The target was small ribosomal subunit protein uS8 from Aliivibrio fischeri.

Target sequence: MSMQDPISDMLTRVRNGQSANKVAVKMPSSKLKVAIAALLKAEGYIADFAVEGDIKPELEITLKYFQAKPVIEQIQRVSRPGLRVYKKNDALPSVMGGLGIAVVSTSKGLMSDRAARKAGLGGEIICYVA

Starting nanobody, numbered sequentially along the chain: EVQLVESGGGVVQPGGSLRLSCAASGFTFSILFMYWYRQAAGIERELIASIDSRGRANYVKSVKGRFTISRDNSENTMYLQMNSLRAEDTGLYYCAKLVLVIDRGPDVVVRVEDYWGQGTLVTVSS

All structures and binding changes here were computed, not measured.

Against the starting design, the D103E/V108I/E113F mutant was predicted to lose on affinity. In the binder's CDR3, Val108 had rested on target Leu39 and Ala42, while Asp103 and Glu113 had no steady partners. The mutant could not be placed reliably, so no single swap could be blamed.

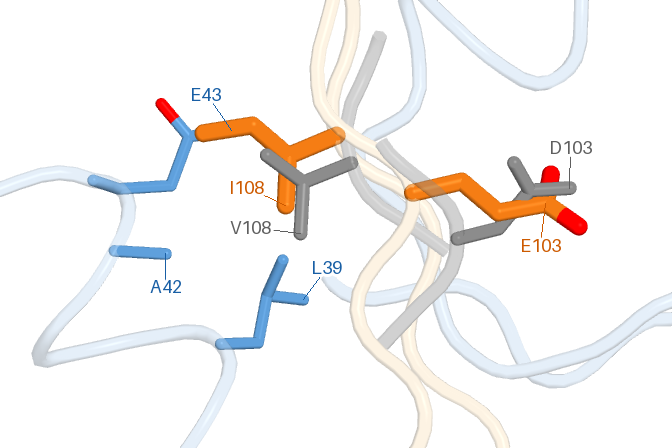
V108I and D103E with target Leu39, Ala42 and Glu43, showing old side chains in gray, new ones in orange and target residues in blue. Throughout, dashed lines are the polar contacts of just the one model drawn; the text counts only contacts that most of the models share.

For V108I alone, the predicted outcome was a loss of affinity. Isoleucine met the same target helix residues, Leu39 and Ala42. Elsewhere, CDR2 gained contacts while binder Val112 left target Lys31, a mixed picture that did not clearly explain the loss.

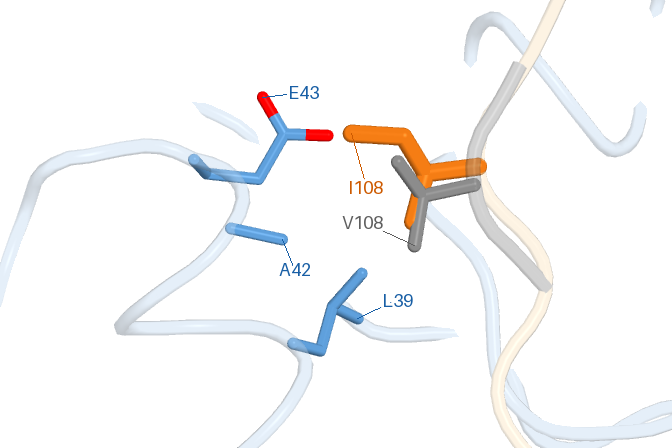
V108I with target Leu39, Ala42 and Glu43.

The N58Q mutant's modelled affinity seemed about the same as that of the current lead, still the starting design. In CDR2, glutamine stayed against target Gly53 and Asp54 but lost asparagine's hydrogen bond to the Gly53 backbone. Binder Ser50 gained one there, perhaps compensating.

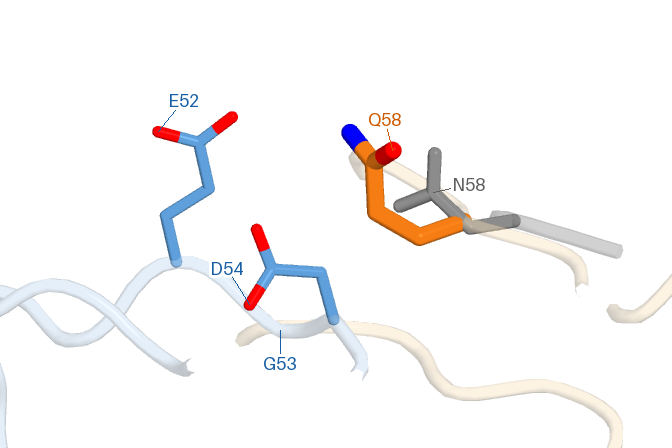
N58Q with target Glu52, Gly53 and Asp54.

Against the current lead, N58Y roughly tied on predicted affinity. Tyrosine also lay against target Gly53 and Asp54 without the hydrogen bond, suggesting a tolerant position. New contacts elsewhere, including a salt bridge from binder Asp107 to target Arg114, brought no net benefit.

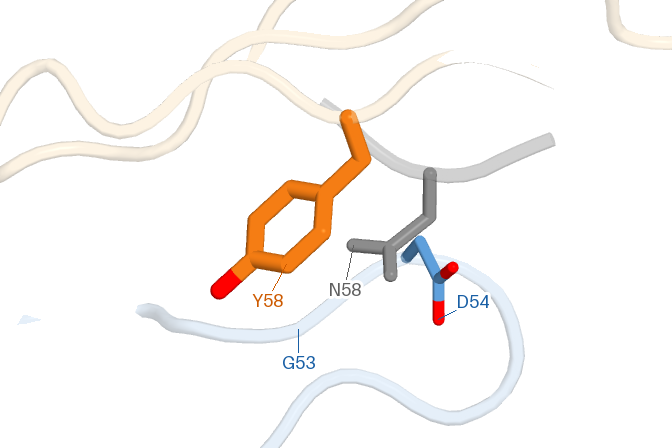
N58Y with target Gly53 and Asp54.

For L100F, the computed outcome was weaker binding. Leu100 in CDR3 had sat against Ala38 on the target helix, and the mutant had no dependable pose. The ring may have been too bulky for that spot.

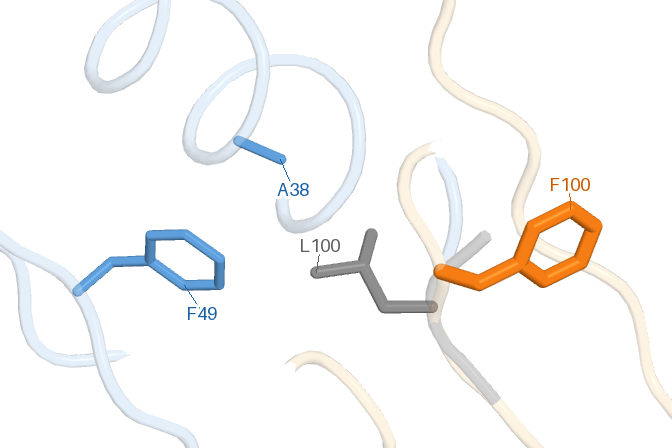
L100F with target Ala38 and Phe49.

The V109H mutant's predicted affinity appeared lower than the current lead's. Binder Val109 had leaned on target Gly109 and Met111. No trustworthy complex emerged, but a larger, more polar histidine plausibly suited that nonpolar contact poorly.

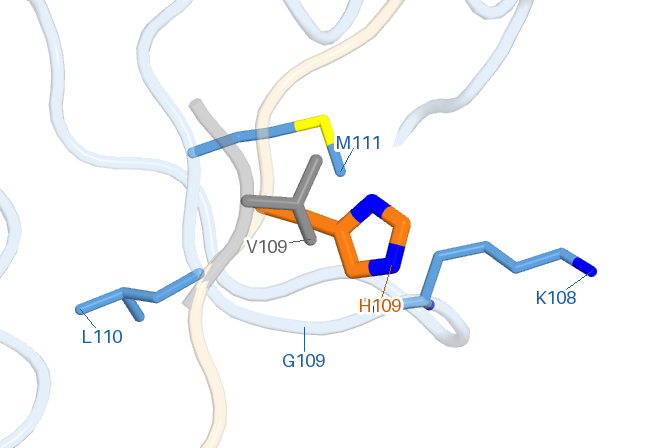
V109H with target Lys108, Gly109, Leu110 and Met111.

Against the current lead, F33Y came out about even on modelled affinity. This CDR1 ring kept target Val51, Glu52 and Pro57 and added a hydrogen bond to the Gly53 backbone. Losses elsewhere, including binder Asp107's salt bridge to target Lys118, may have offset the gains.

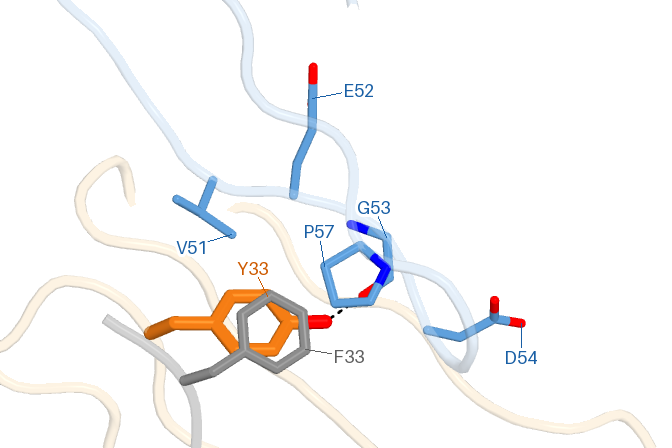
F33Y with target Val51, Glu52, Gly53, Asp54 and Pro57.

For A57I/D103E/V108I, the predicted outcome was a gain of affinity, and this mutant became the current lead. Binder positions 57 and 103 had no steady target contact before or after, and Ile108 met target Leu39 and Ala42 as valine had. The contacts did not explain the gain, and V108I alone had been unfavorable.

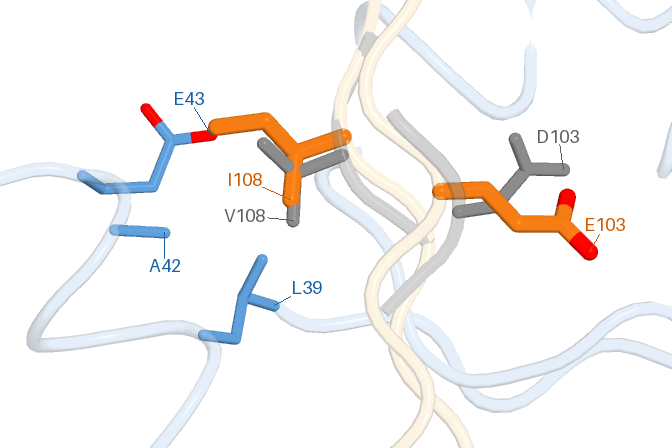
V108I and D103E with target Leu39, Ala42 and Glu43.

The I31V mutant's computed affinity seemed to match the new lead's. Neither side chain at this CDR1 position steadily touched the target, so trimming a carbon apparently mattered little. The swap was not kept.

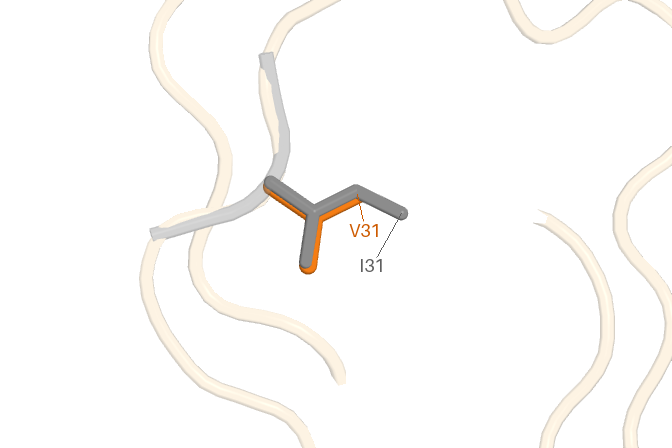
I31V, with no target residue near enough to draw.

Against the current lead, D52R/R54I/N58Y lost heavily on predicted affinity. Binder Asp52 had touched target Glu52 and hydrogen-bonded to the Gly53 backbone, binder Arg54 had formed salt bridges with target Glu52 and Glu60, and binder Asn58 had met target Asp54. The mutant had no reliable pose. Since N58Y had been tolerated earlier, suspicion fell on the other swaps, though neither was isolated.

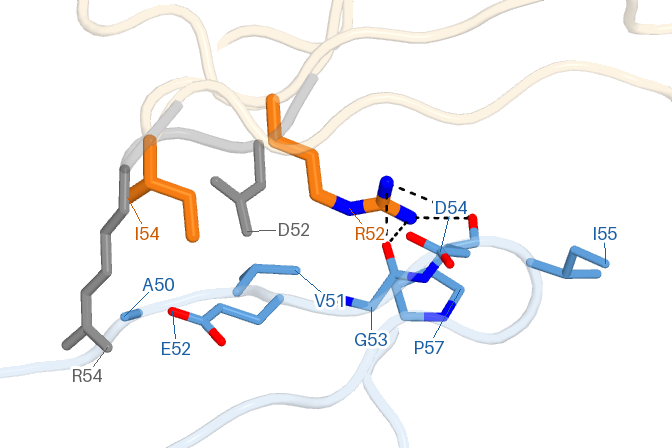
D52R and R54I with target Ala50 through Ile55 and Pro57.

For L98E, the prediction was a loss of affinity. Leu98 in CDR3 had packed against target Lys31, whereas glutamate only grazed it and formed no salt bridge despite the opposite charge. The lysine's hydrocarbon stem may have been the useful surface here. Binder Val112 also lost target Ala35.

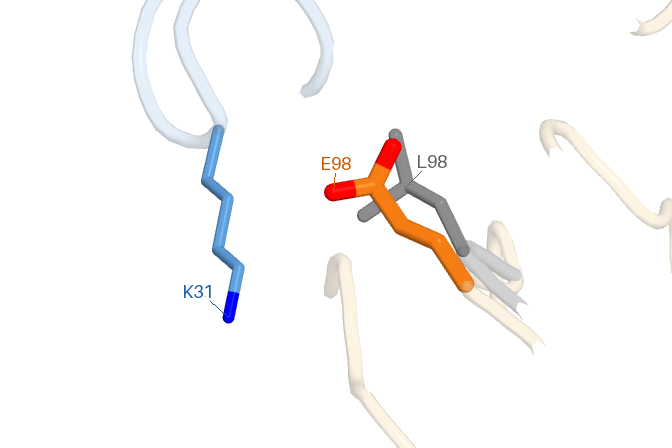
L98E with target Lys31.

The E113F mutant's predicted affinity seemed slightly higher, and it became the current lead. Binder Glu113 had lacked a steady partner, phenylalanine merely brushed target Lys31, and binder Leu100 lost target Phe49, so the contacts explained little. Notably, this lead differed from the unfavorable D103E/V108I/E113F mutant only by A57I, suggesting that Ile57 helped indirectly.

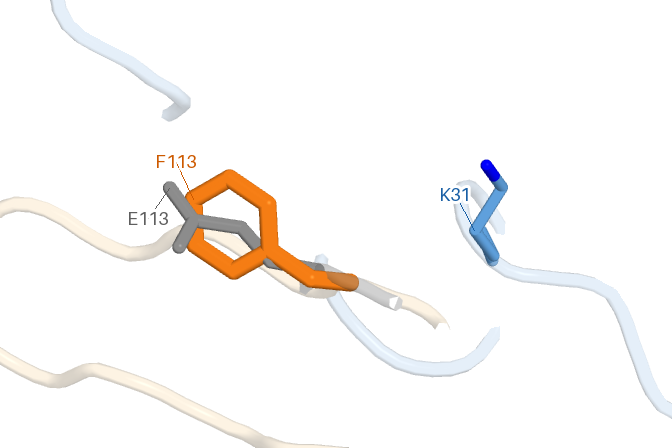
E113F with target Lys31.

Against the current lead, R54K/R56Y/I108P was predicted to lose by a wide margin. Binder Arg54 had formed salt bridges with target Asp48, Glu52 and Glu60, binder Arg56 had paired with Glu52, and binder Ile108 had covered target Leu39 and Ala42. No credible pose remained. Disturbed charge pairing or a proline-distorted CDR3 could each have contributed.

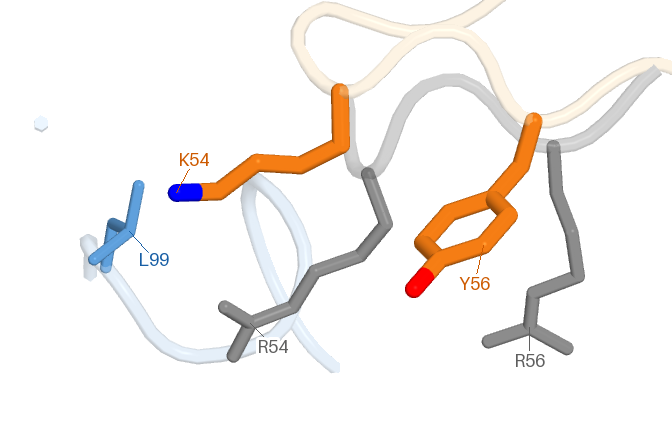
R54K and R56Y with target Leu99, the old binder laid onto the new pose.

For R56Y alone, the modelled outcome was reduced affinity. Tyrosine still touched target Glu52 but could not reproduce arginine's salt bridge, and extra contacts from binder Asp52 did not make up the difference. Positive charge probably suited this acidic patch.

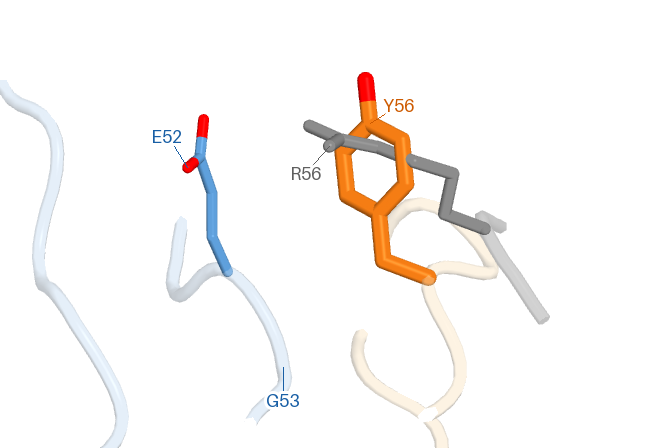
R56Y with target Glu52 and Gly53.

The F33M mutant's computed affinity appeared lower than the current lead's. In that lead, binder Phe33 lay across target Val51, Glu52 and Gly53, while methionine kept only Val51. The flexible chain apparently covered this surface less well.

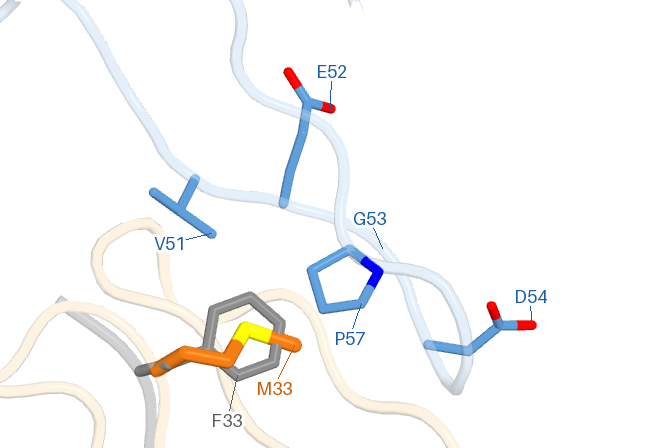
F33M with target Val51, Glu52, Gly53, Asp54 and Pro57.

Against the current lead, V110M/R111Q/F113W fell far behind on predicted affinity. Binder Met110 retained valine's contacts with target Ala35, Ala38 and Leu39 and its backbone hydrogen bond to target Leu110. Gln111 traded arginine's packing on target Lys108 and Gly109 for a hydrogen bond to the Lys108 backbone, and Trp113, like phenylalanine, only skimmed target Lys31. Binder Ile108 lost target Leu39, possibly crowded by methionine, but the swaps' effects could not be separated.

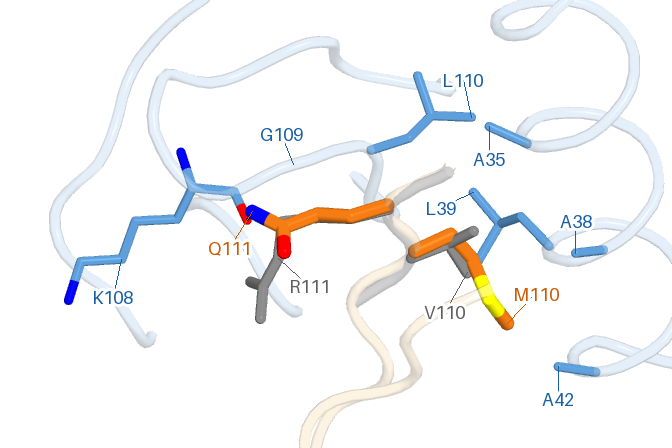
V110M and R111Q with target Ala35, Ala38, Leu39, Ala42, Lys108, Gly109 and Leu110.

For F33I, the predicted outcome was a gain of affinity, and the swap was kept. Isoleucine held target Val51, gave up Glu52 and Gly53, and reached Pro57. Nearby, binder Tyr35 settled against target Asp54 and hydrogen-bonded to its backbone. A compact, branched side chain may have allowed a closer fit than the rings or methionine did.

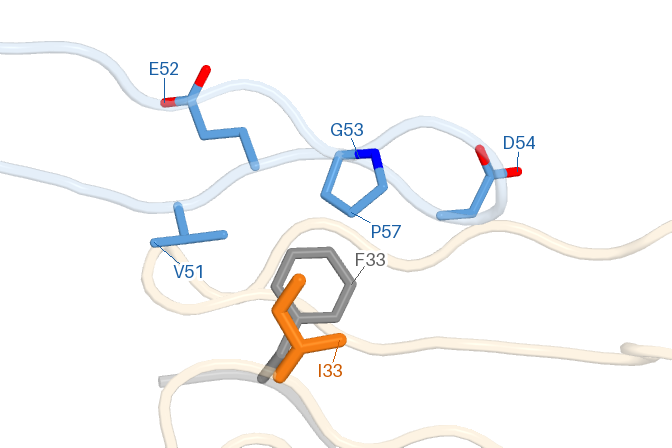
F33I with target Val51, Glu52, Gly53, Asp54 and Pro57.

The best design overall carried F33I/A57I/D103E/V108I/E113F. It was predicted to bind far better than the start, with moderate confidence in the modelled interface.

Final sequence: EVQLVESGGGVVQPGGSLRLSCAASGFTFSILIMYWYRQAAGIERELIASIDSRGRINYVKSVKGRFTISRDNSENTMYLQMNSLRAEDTGLYYCAKLVLVIERGPDIVVRVFDYWGQGTLVTVSS

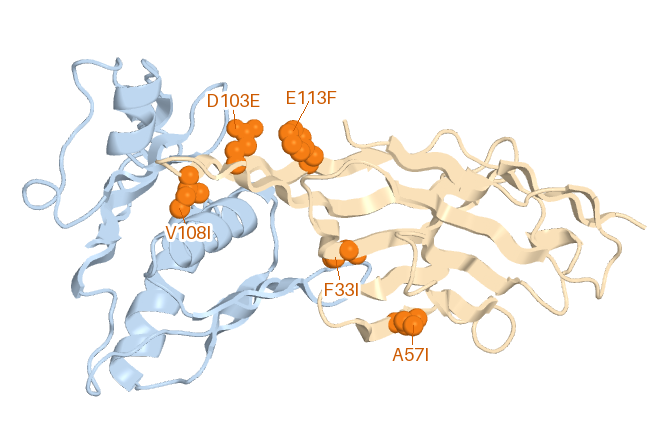
The final complex, with the target pale blue, the binder pale orange and side chains that differ from the start as orange spheres.

The predictions favored a binder that held two regions of uS8. At the first, CDR3 laid aliphatic side chains (Leu98, Leu100, Ile108, Val110 and Val112) along the target helix from Lys31 to Ala42. Binder residues 109 to 111 also lined target Lys108 to Met111, with a backbone hydrogen bond from Val110. Acidic residues flanked this stretch, binder Asp107 pairing with target Arg114 and Lys118, and binder Asp114 with target Lys31.

At the second, the target strand and loop around Val51 to Pro57, the predictions favored a branched hydrophobic residue at binder position 33 and arginines at 54 and 56 near the target's glutamates. Binder Tyr35, Asp52 and Ser53 supplied hydrogen bonds to the target backbone. Isoleucine was favored at binder position 57 despite lacking a steady contact, while 31 and 58 tolerated the swaps tried singly.

The predictions argued against phenylalanine at binder position 100, histidine at 109, glutamate at 98, methionine at 33, and changes that removed CDR2's salt bridges.